User: The target is a nitroreductase from Micrococcales, with this sequence: MPMSKRAVEAARRVNPYVLKFSGRLPPWATVHHVGRSTGRHYATPVVAFAGREPLEVAPGNPVTPSDASDVLVVVPLPWGADVDWFANLQSAGRGRLTRRSTEYRVDRVRVVGADEAARVLRGPARALVRISRVRQLMVGRLTAA

The starting minibinder is: PKEMFAFFEPAFKALAKDDAEGRRLLQEAIDVADASDGTDEDNAKIIIAFLRLYTHFEKLLGLTR

Folding the sequences together gives this model.
Amino acid sequence: MPMSKRAVEAARRVNPYVLKFSGRLPPWATVHHVGRSTGRHYATPVVAFAGREPLEVAPGNPVTPSDASDVLVVVPLPWGADVDWFANLQSAGRGRLTRRSTEYRVDRVRVVGADEAARVLRGPARALVRISRVRQLMVGRLTAA
Amino acid sequence: PKEMFAFFEPAFKALAKDDAEGRRLLQEAIDVADASDGTDEDNAKIIIAFLRLYTHFEKLLGLTR
């Protein structure tokens, strides 16, 4: 079966050796996604920051995190939202992400700017996003796989 | 991983401005990235160098809030 340039690009994969490190060592993570035209499974190392919606005390009913609370993942998109792994996630409406050797589901993905991303981040992740002025980031919901 | 480090390198420089240990770790990451031939082993070194630099600032900024 002949391979087109698009099929070659879509079949491109990161070596498993690198993925061993990206899935274990925050702020690195591995995004697992399905090719939107090939149906094949891919894994891509990304920088992924953990975040949460700001906990603001609402009058009479504050939202508090529980053991079952979802967290947000924030992934910089320095080359924009047109990268293959993100397009695949958007096409499927969901994906999986390995962080700290734990696999999560990722859904409800959206693209935000640096100011919105920084509001859900803290520490060096917040600082890096603000100082770098990255134009686009993915925000998604992490849930236990 | 080399390209992601390169993207954030100016931000790490700004964070390390008055921080000798941060500048040392940043220089190590720069050296590792510059020496990279794109091999899997080199990419793993970049991932580790990025981690060390990030972890340093995680400790530093956690102390300052």
């Amino acid at each position: 079966m002949p391979m087109s340039k698009r099929a070659v690009e879509a079949a491109r994969r990161v070596n498993p050796y690198v993925l061993k490190f990206s899935g274990r060592l925050p702020p690195w993570a591995t995004v697992h996604h399905v090719g939107r035209s090939t149906g094949r499974h891919y894994a891509t190392p990304v920088v992924a920051f953990a975040g949460r919606e700001p906990l603001e005390v609402a009058p009479g009913n504050p939202v508090t995190p529980s053991d079952a609370s979802d967290v947000l993942v924030v992934v910089p998109l320095p080359w924009g939202a047109d990268v293959d792994w993100f397009a695949n996630l958007q096409s499927a409406g969901r994906g999986r992400l390995t962080r700290r050797s734990t696999e999560y589901r990722v859904d409800r993905v959206r693209v935000v700017g640096a100011d919105e991303a920084a509001r859900v981040l803290r520490g060096p992740a917040r600082a890096l996003v603000r100082i770098s002025r990255v134009r686009q980031l993915m925000v998604g919901r992490l849930t236990a796989a | 991983p080399k390209e992601m480090f390169a993207f954030f390198e100016p931000a790490f420089k700004a964070l390390a401005k008055d921080d000798a240990e941060g500048r040392r770790l940043l220089q190590e990451a720069i050296d590792v990235a510059d020496a990279s031939d794109g091999t899997d082993e080199d990419n793993a070194k970049i991932i580790i160098a990025f981690l060390r630099l990030y972890t340093h600032f995680e400790k530093l900024l956690g102390l300052t809030r």

Model: Every structure here, and every gain, loss or tie, is computed rather than measured.

User: Binder R65, in a loop, has no steady target contact. Does R to N at position 65 improve predicted binding?

Model: No, it's roughly neutral, so the start remains the reference, the best design so far. N65 forms a backbone hydrogen bond with target R100, to no evident benefit.

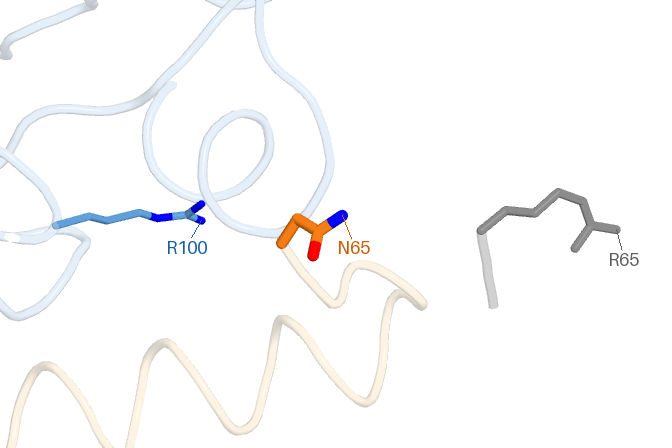
R to N at position 65 near target R100, with the old binder laid onto the new pose (old side chain gray, new orange, target residues blue). The close-ups each come from a single predicted structure, whose polar contacts are dashed; only those that persist from model to model count as bonds in the text.

User: Binder D40, in helix 3, hydrogen-bonds to target N15 and touches N15, Y17 and V18. Could D to E at position 40 give a tighter hold?

Model: No, the predicted hold stays similar. The longer acid still meets target N15 and V18 but loses Y17 and the hydrogen bond, which both seem dispensable.

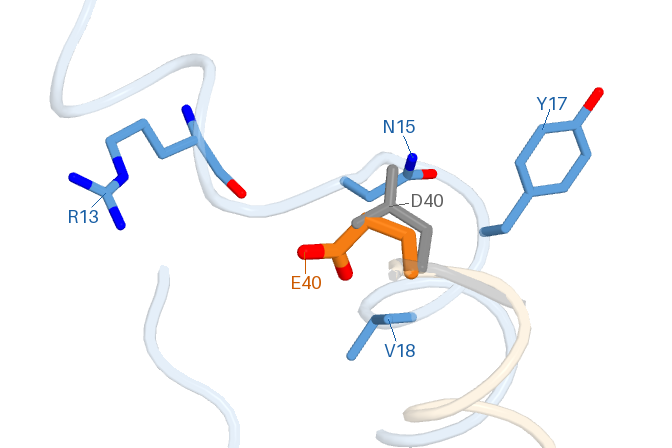
D to E at position 40, with target R13, N15, Y17 and V18.

User: Is replacing that same aspartate, D to Q at position 40, harmful or helpful?

Model: Neither, the predictions suggest. Uncharged Q40 touches only target N15, so the negative charge probably matters little here.

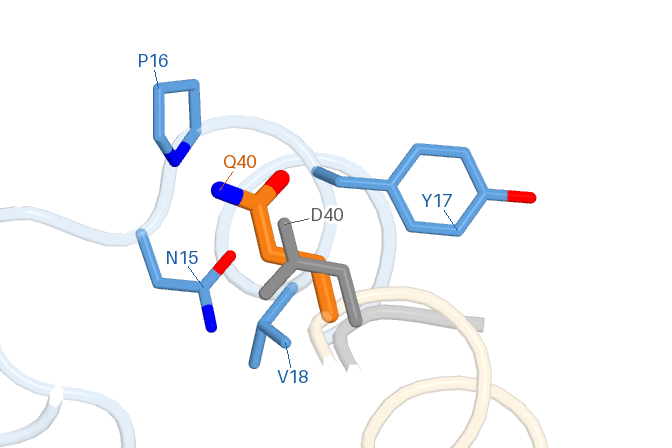
D to Q at position 40, with target N15, P16, Y17 and V18.

User: Binder Y54, in helix 3, lies against target P27, F49, P124 and L128. Does Y to F at position 54 weaken or strengthen binding?

Model: Neither; predicted binding is steady. F54 keeps those partners and adds target A125, while binder M4 gains target W79. The hydroxyl appears unnecessary in this nonpolar patch.

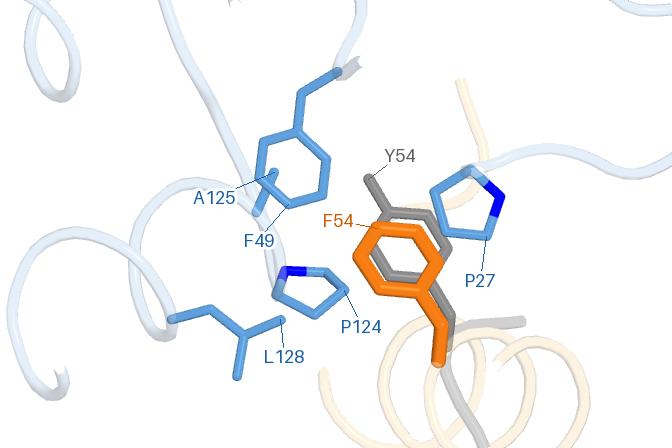
Y to F at position 54 among target P27, F49, P124, A125 and L128.

User: In that same patch, how does Y to L at position 54 stack up against the reference?

Model: Far behind it on predicted binding. The binder can no longer be placed with confidence. Since phenylalanine is tolerated, the patch probably needs a broad aromatic ring, whose reach and flat face leucine lacks.

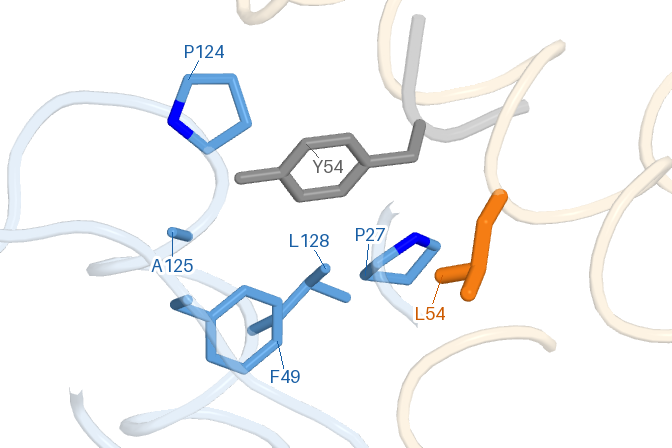
Y to L at position 54, with target P27, F49, P124 and L128.

User: Binder D40 still meets target N15, Y17 and V18, while binder loop residue L63 has no steady partner. Do D to P at position 40 and L to T at position 63 together improve binding?

Model: Yes, predicted binding improves, and this design becomes the reference. P40 touches target N15 and Y17 without the hydrogen bond, T63 has no steady contact, and binder M4 gains target W79. Proline may steady the beginning of helix 3, but this pairing cannot assign credit.

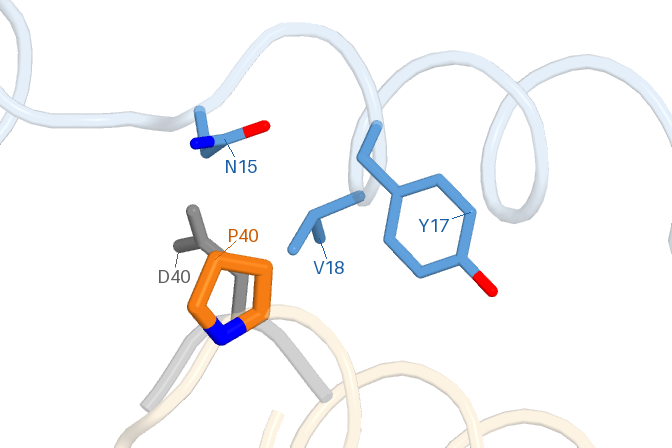
D to P at position 40, with target N15, Y17 and V18.

User: In helix 1, binder M4 touches target W28, V47, P78 and W79, and binder F7 touches target P78, S132 and V134. Could M to F at position 4 with F to Q at position 7 tighten the hold?

Model: No, the predicted hold is far looser, and no reliable pose emerges. A rigid ring may fit poorly where methionine flexes, or polar glutamine may sacrifice nonpolar packing; either edit could be responsible.

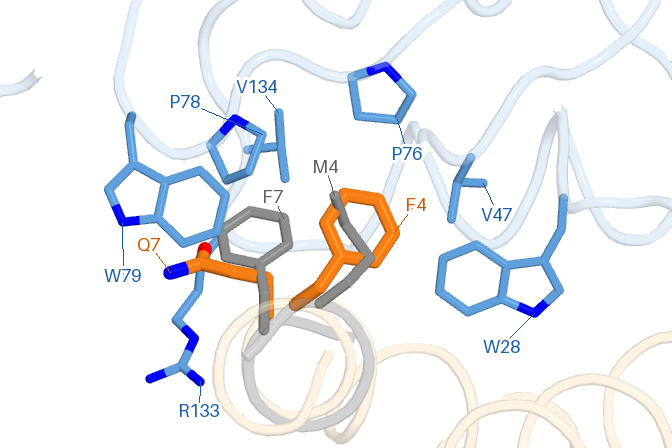
M to F at position 4 and F to Q at position 7, with target W28, V47, P78, W79 and V134.

User: Binder I47, in helix 3, rests against target F21 and W28, with a backbone hydrogen bond to W28. Is I to M at position 47 harmful or helpful?

Model: Neither, as modelled. M47 keeps those interactions and also reaches target V18 and S22. The cost of ordering a more flexible side chain may offset the extra contact.

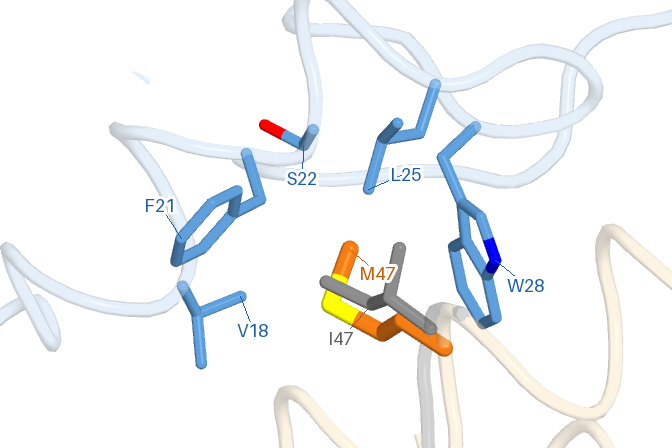
I to M at position 47, with target V18, F21, S22 and W28.

User: Binder F12, in helix 1, touches target L128. Does F to G at position 12 weaken or strengthen binding?

Model: It greatly weakens predicted binding, leaving the binder's placement uncertain. Glycine removes the ring and tends to destabilize helices, so the binder's fold may suffer along with the contact.

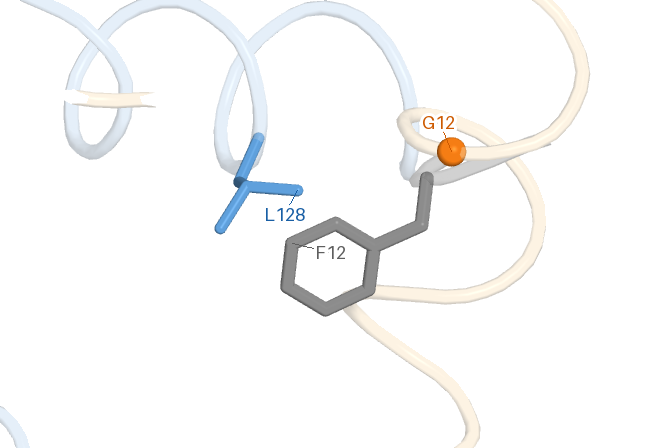
F to G at position 12, laid onto the earlier design's pose beside target L128.

User: Binder L51, in helix 3, contacts target L25. How does L to S at position 51 compare with the reference?

Model: Far ahead on predicted binding, making it the new reference. S51 still touches target L25 and hydrogen-bonds to the backbone of target P26. Binder I48 gains target L25, while binder P40 loses target Y17. The small hydroxyl side chain likely satisfies a backbone group that leucine cannot.

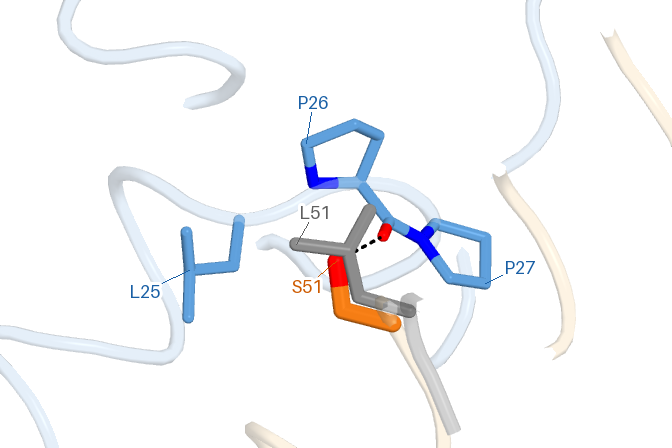
L to S at position 51, with target L25, P26 and P27.

User: Binder F7 covers target P78, S132 and V134, and binder E41, in helix 3, grazes target Y17. Do F to A at position 7 and E to D at position 41 improve binding?

Model: No, they make predicted binding worse. A7 retains only target P78, and D41 still grazes Y17. Binder F8 gains target F49 and V134, while binder L61 loses target G123. The missing ring is the likelier cause, though it isn't tested alone.

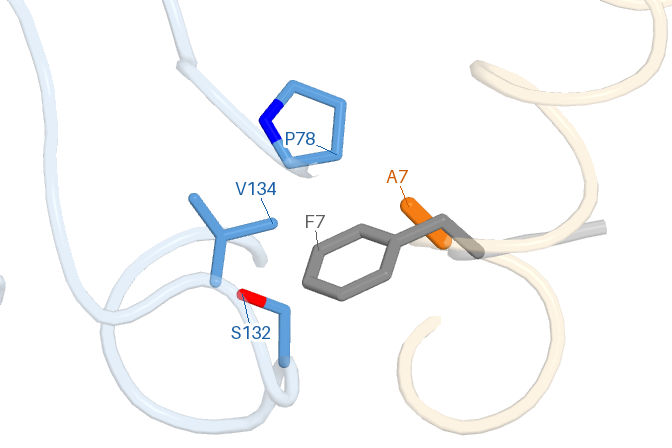
F to A at position 7, with target P78, S132 and V134.

User: Binder F12 meets target L128, while binder S51 touches target L25 and bonds to the P26 backbone. Could F to H at position 12 with S to D at position 51 give a tighter hold?

Model: No, a much looser hold is predicted, with no dependable pose. Histidine brings polarity to a nonpolar contact, and aspartate cannot donate a hydrogen bond as serine does. Either or both may be responsible.

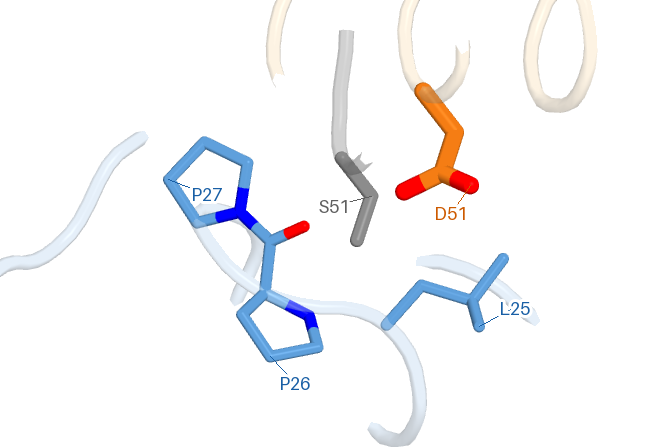
S to D at position 51, with target L25, P26 and P27.

User: Binder I47 still contacts target F21 and W28. Is I to L at position 47 harmful or helpful?

Model: Neither, according to the predictions. Like methionine, leucine keeps those contacts and the backbone bond to target W28, and adds V18 and S22. Several similarly sized hydrophobic side chains seem to fit.

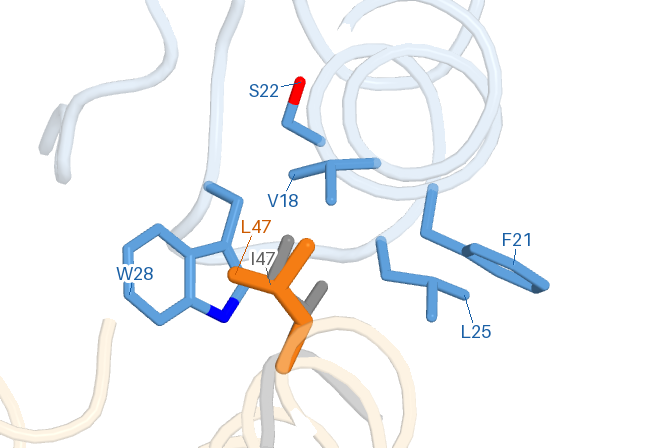
I to L at position 47, with target V18, F21, S22 and W28.

User: In the current reference, binder R65 has no steady partner. Does R to N at position 65 weaken or strengthen binding here?

Model: It strengthens predicted binding and joins the reference. N65 now forms its backbone hydrogen bond with target R99 rather than R100. The same edit is neutral in the starting design, so the intervening edits may change how the tail sits.

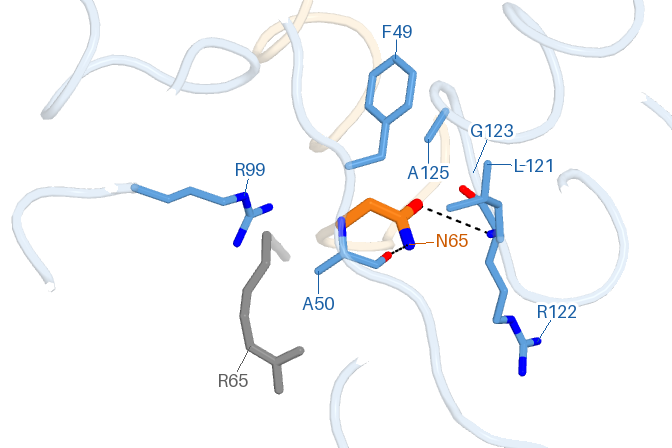
R to N at position 65 near target F49, R99 and R122, with the old binder laid onto the new pose.

User: Binder F7 touches target P78, S132 and V134, and binder F57, in helix 3, touches target P124. How does F to L at position 7 with F to L at position 57 stack up?

Model: Behind the reference on predicted binding. L7 loses target S132, while L57 keeps P124. Binder A14 and L15 lose target I131, although binder L15 gains target P124 and binder Y54 gains target A125. Smaller side chains may let helix 1 shift, but neither edit is isolated.

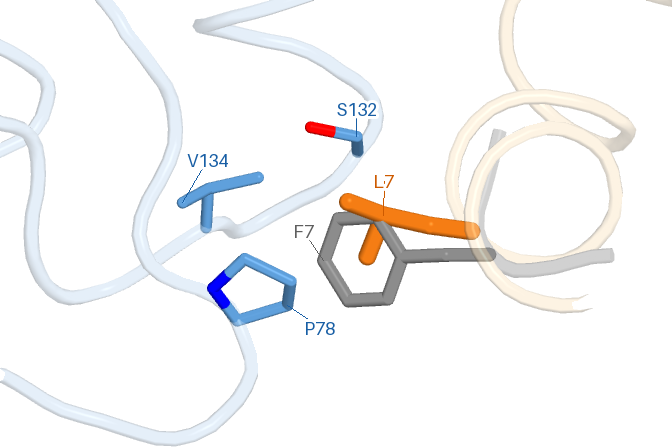
F to L at position 7, with target P78, S132 and V134.

User: Binder F12 contacts target L128. Binder E58, in helix 3, touches target P124 and forms a salt bridge with R100. Do F to Y at position 12 and E to V at position 58 improve binding?

Model: No, computed binding gets worse. Y12 keeps target L128 and V58 keeps P124, but the salt bridge disappears and binder L61 loses target G123. Losing the charge pair is a plausible cause, though tyrosine's hydroxyl could contribute.

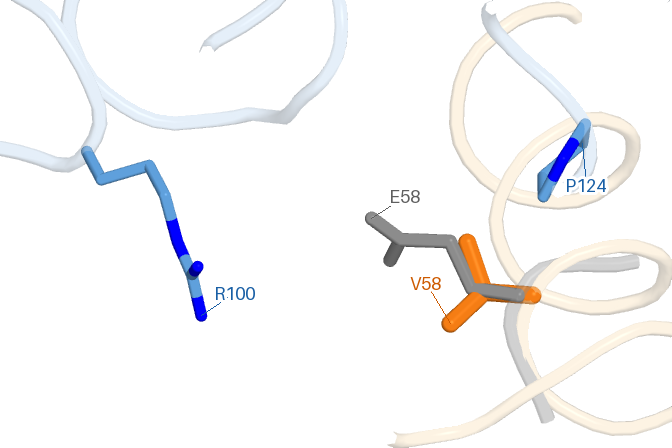
E to V at position 58, with target R100 and P124.

User: Binder P40 touches target N15. Could P to L at position 40 tighten the hold?

Model: No, the modelled hold is looser. L40 also touches target N15, so contacts don't explain the drop. Proline's constrained backbone may be what matters.

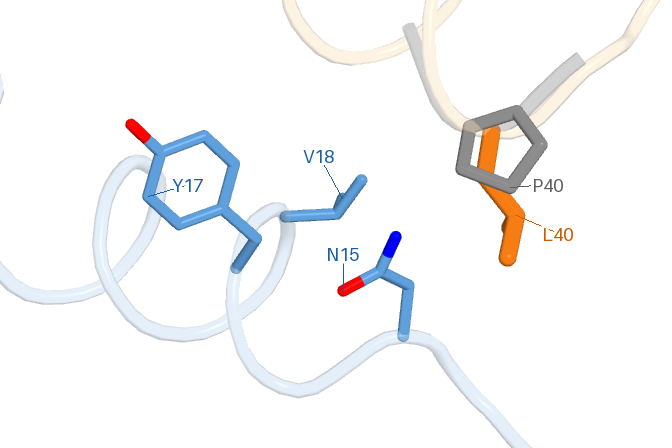
P to L at position 40, with target N15, Y17 and V18.

User: Binder E41 only brushes target Y17. Is E to V at position 41 harmful or helpful?

Model: Neither, by prediction. V41 brushes target Y17 just as lightly, so the position is probably too peripheral for this swap to matter.

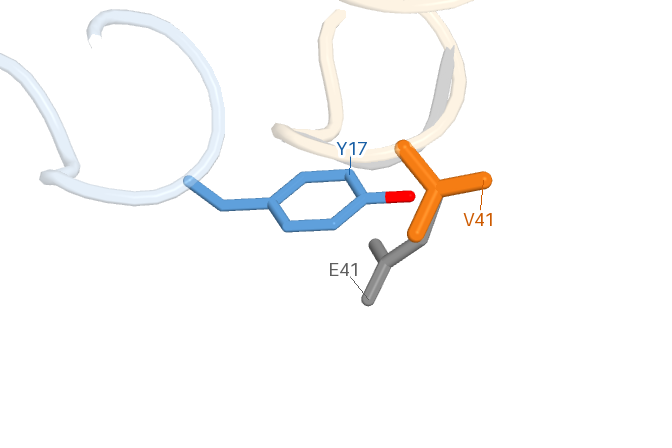
E to V at position 41 beside target Y17.

User: Which design ranks best overall?

Model: The one carrying D to P at position 40, L to S at position 51, L to T at position 63 and R to N at position 65. It is predicted to bind far better than the start, with a confidently modelled interface: PKEMFAFFEPAFKALAKDDAEGRRLLQEAIDVADASDGTPEDNAKIIIAFSRLYTHFEKLLGTTN

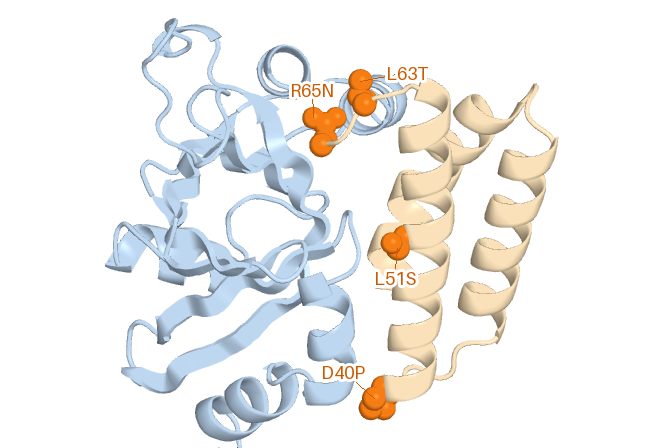
The final complex, with the target pale blue, the binder pale orange and side chains that differ from the start as orange spheres.

User: What does this target want from a binder?

Model: The predictions favor a mostly nonpolar face built from two helices. In helix 1, binder M4, F7, F8, F12 and L15 cover the target around W28, P78, L128 and V134. In helix 3, they favor a medium-sized hydrophobic residue at 47 against target F21 and W28, and an aromatic ring at 54 against target P27, F49 and P124.

The favored polar contacts are binder S51 to the target P26 backbone, binder N65 to target R99 through a backbone bond and, less certainly, binder E58 to target R100. Proline is preferred at binder position 40, while 41 seems tolerant.

The predictions argue against leucine at binder position 40, 51 or 54 and glycine at 12. On evidence from paired edits only, they also caution against phenylalanine at 4, removing the rings at 7 or 57, more polar rings at 12, aspartate at 51 and valine at 58.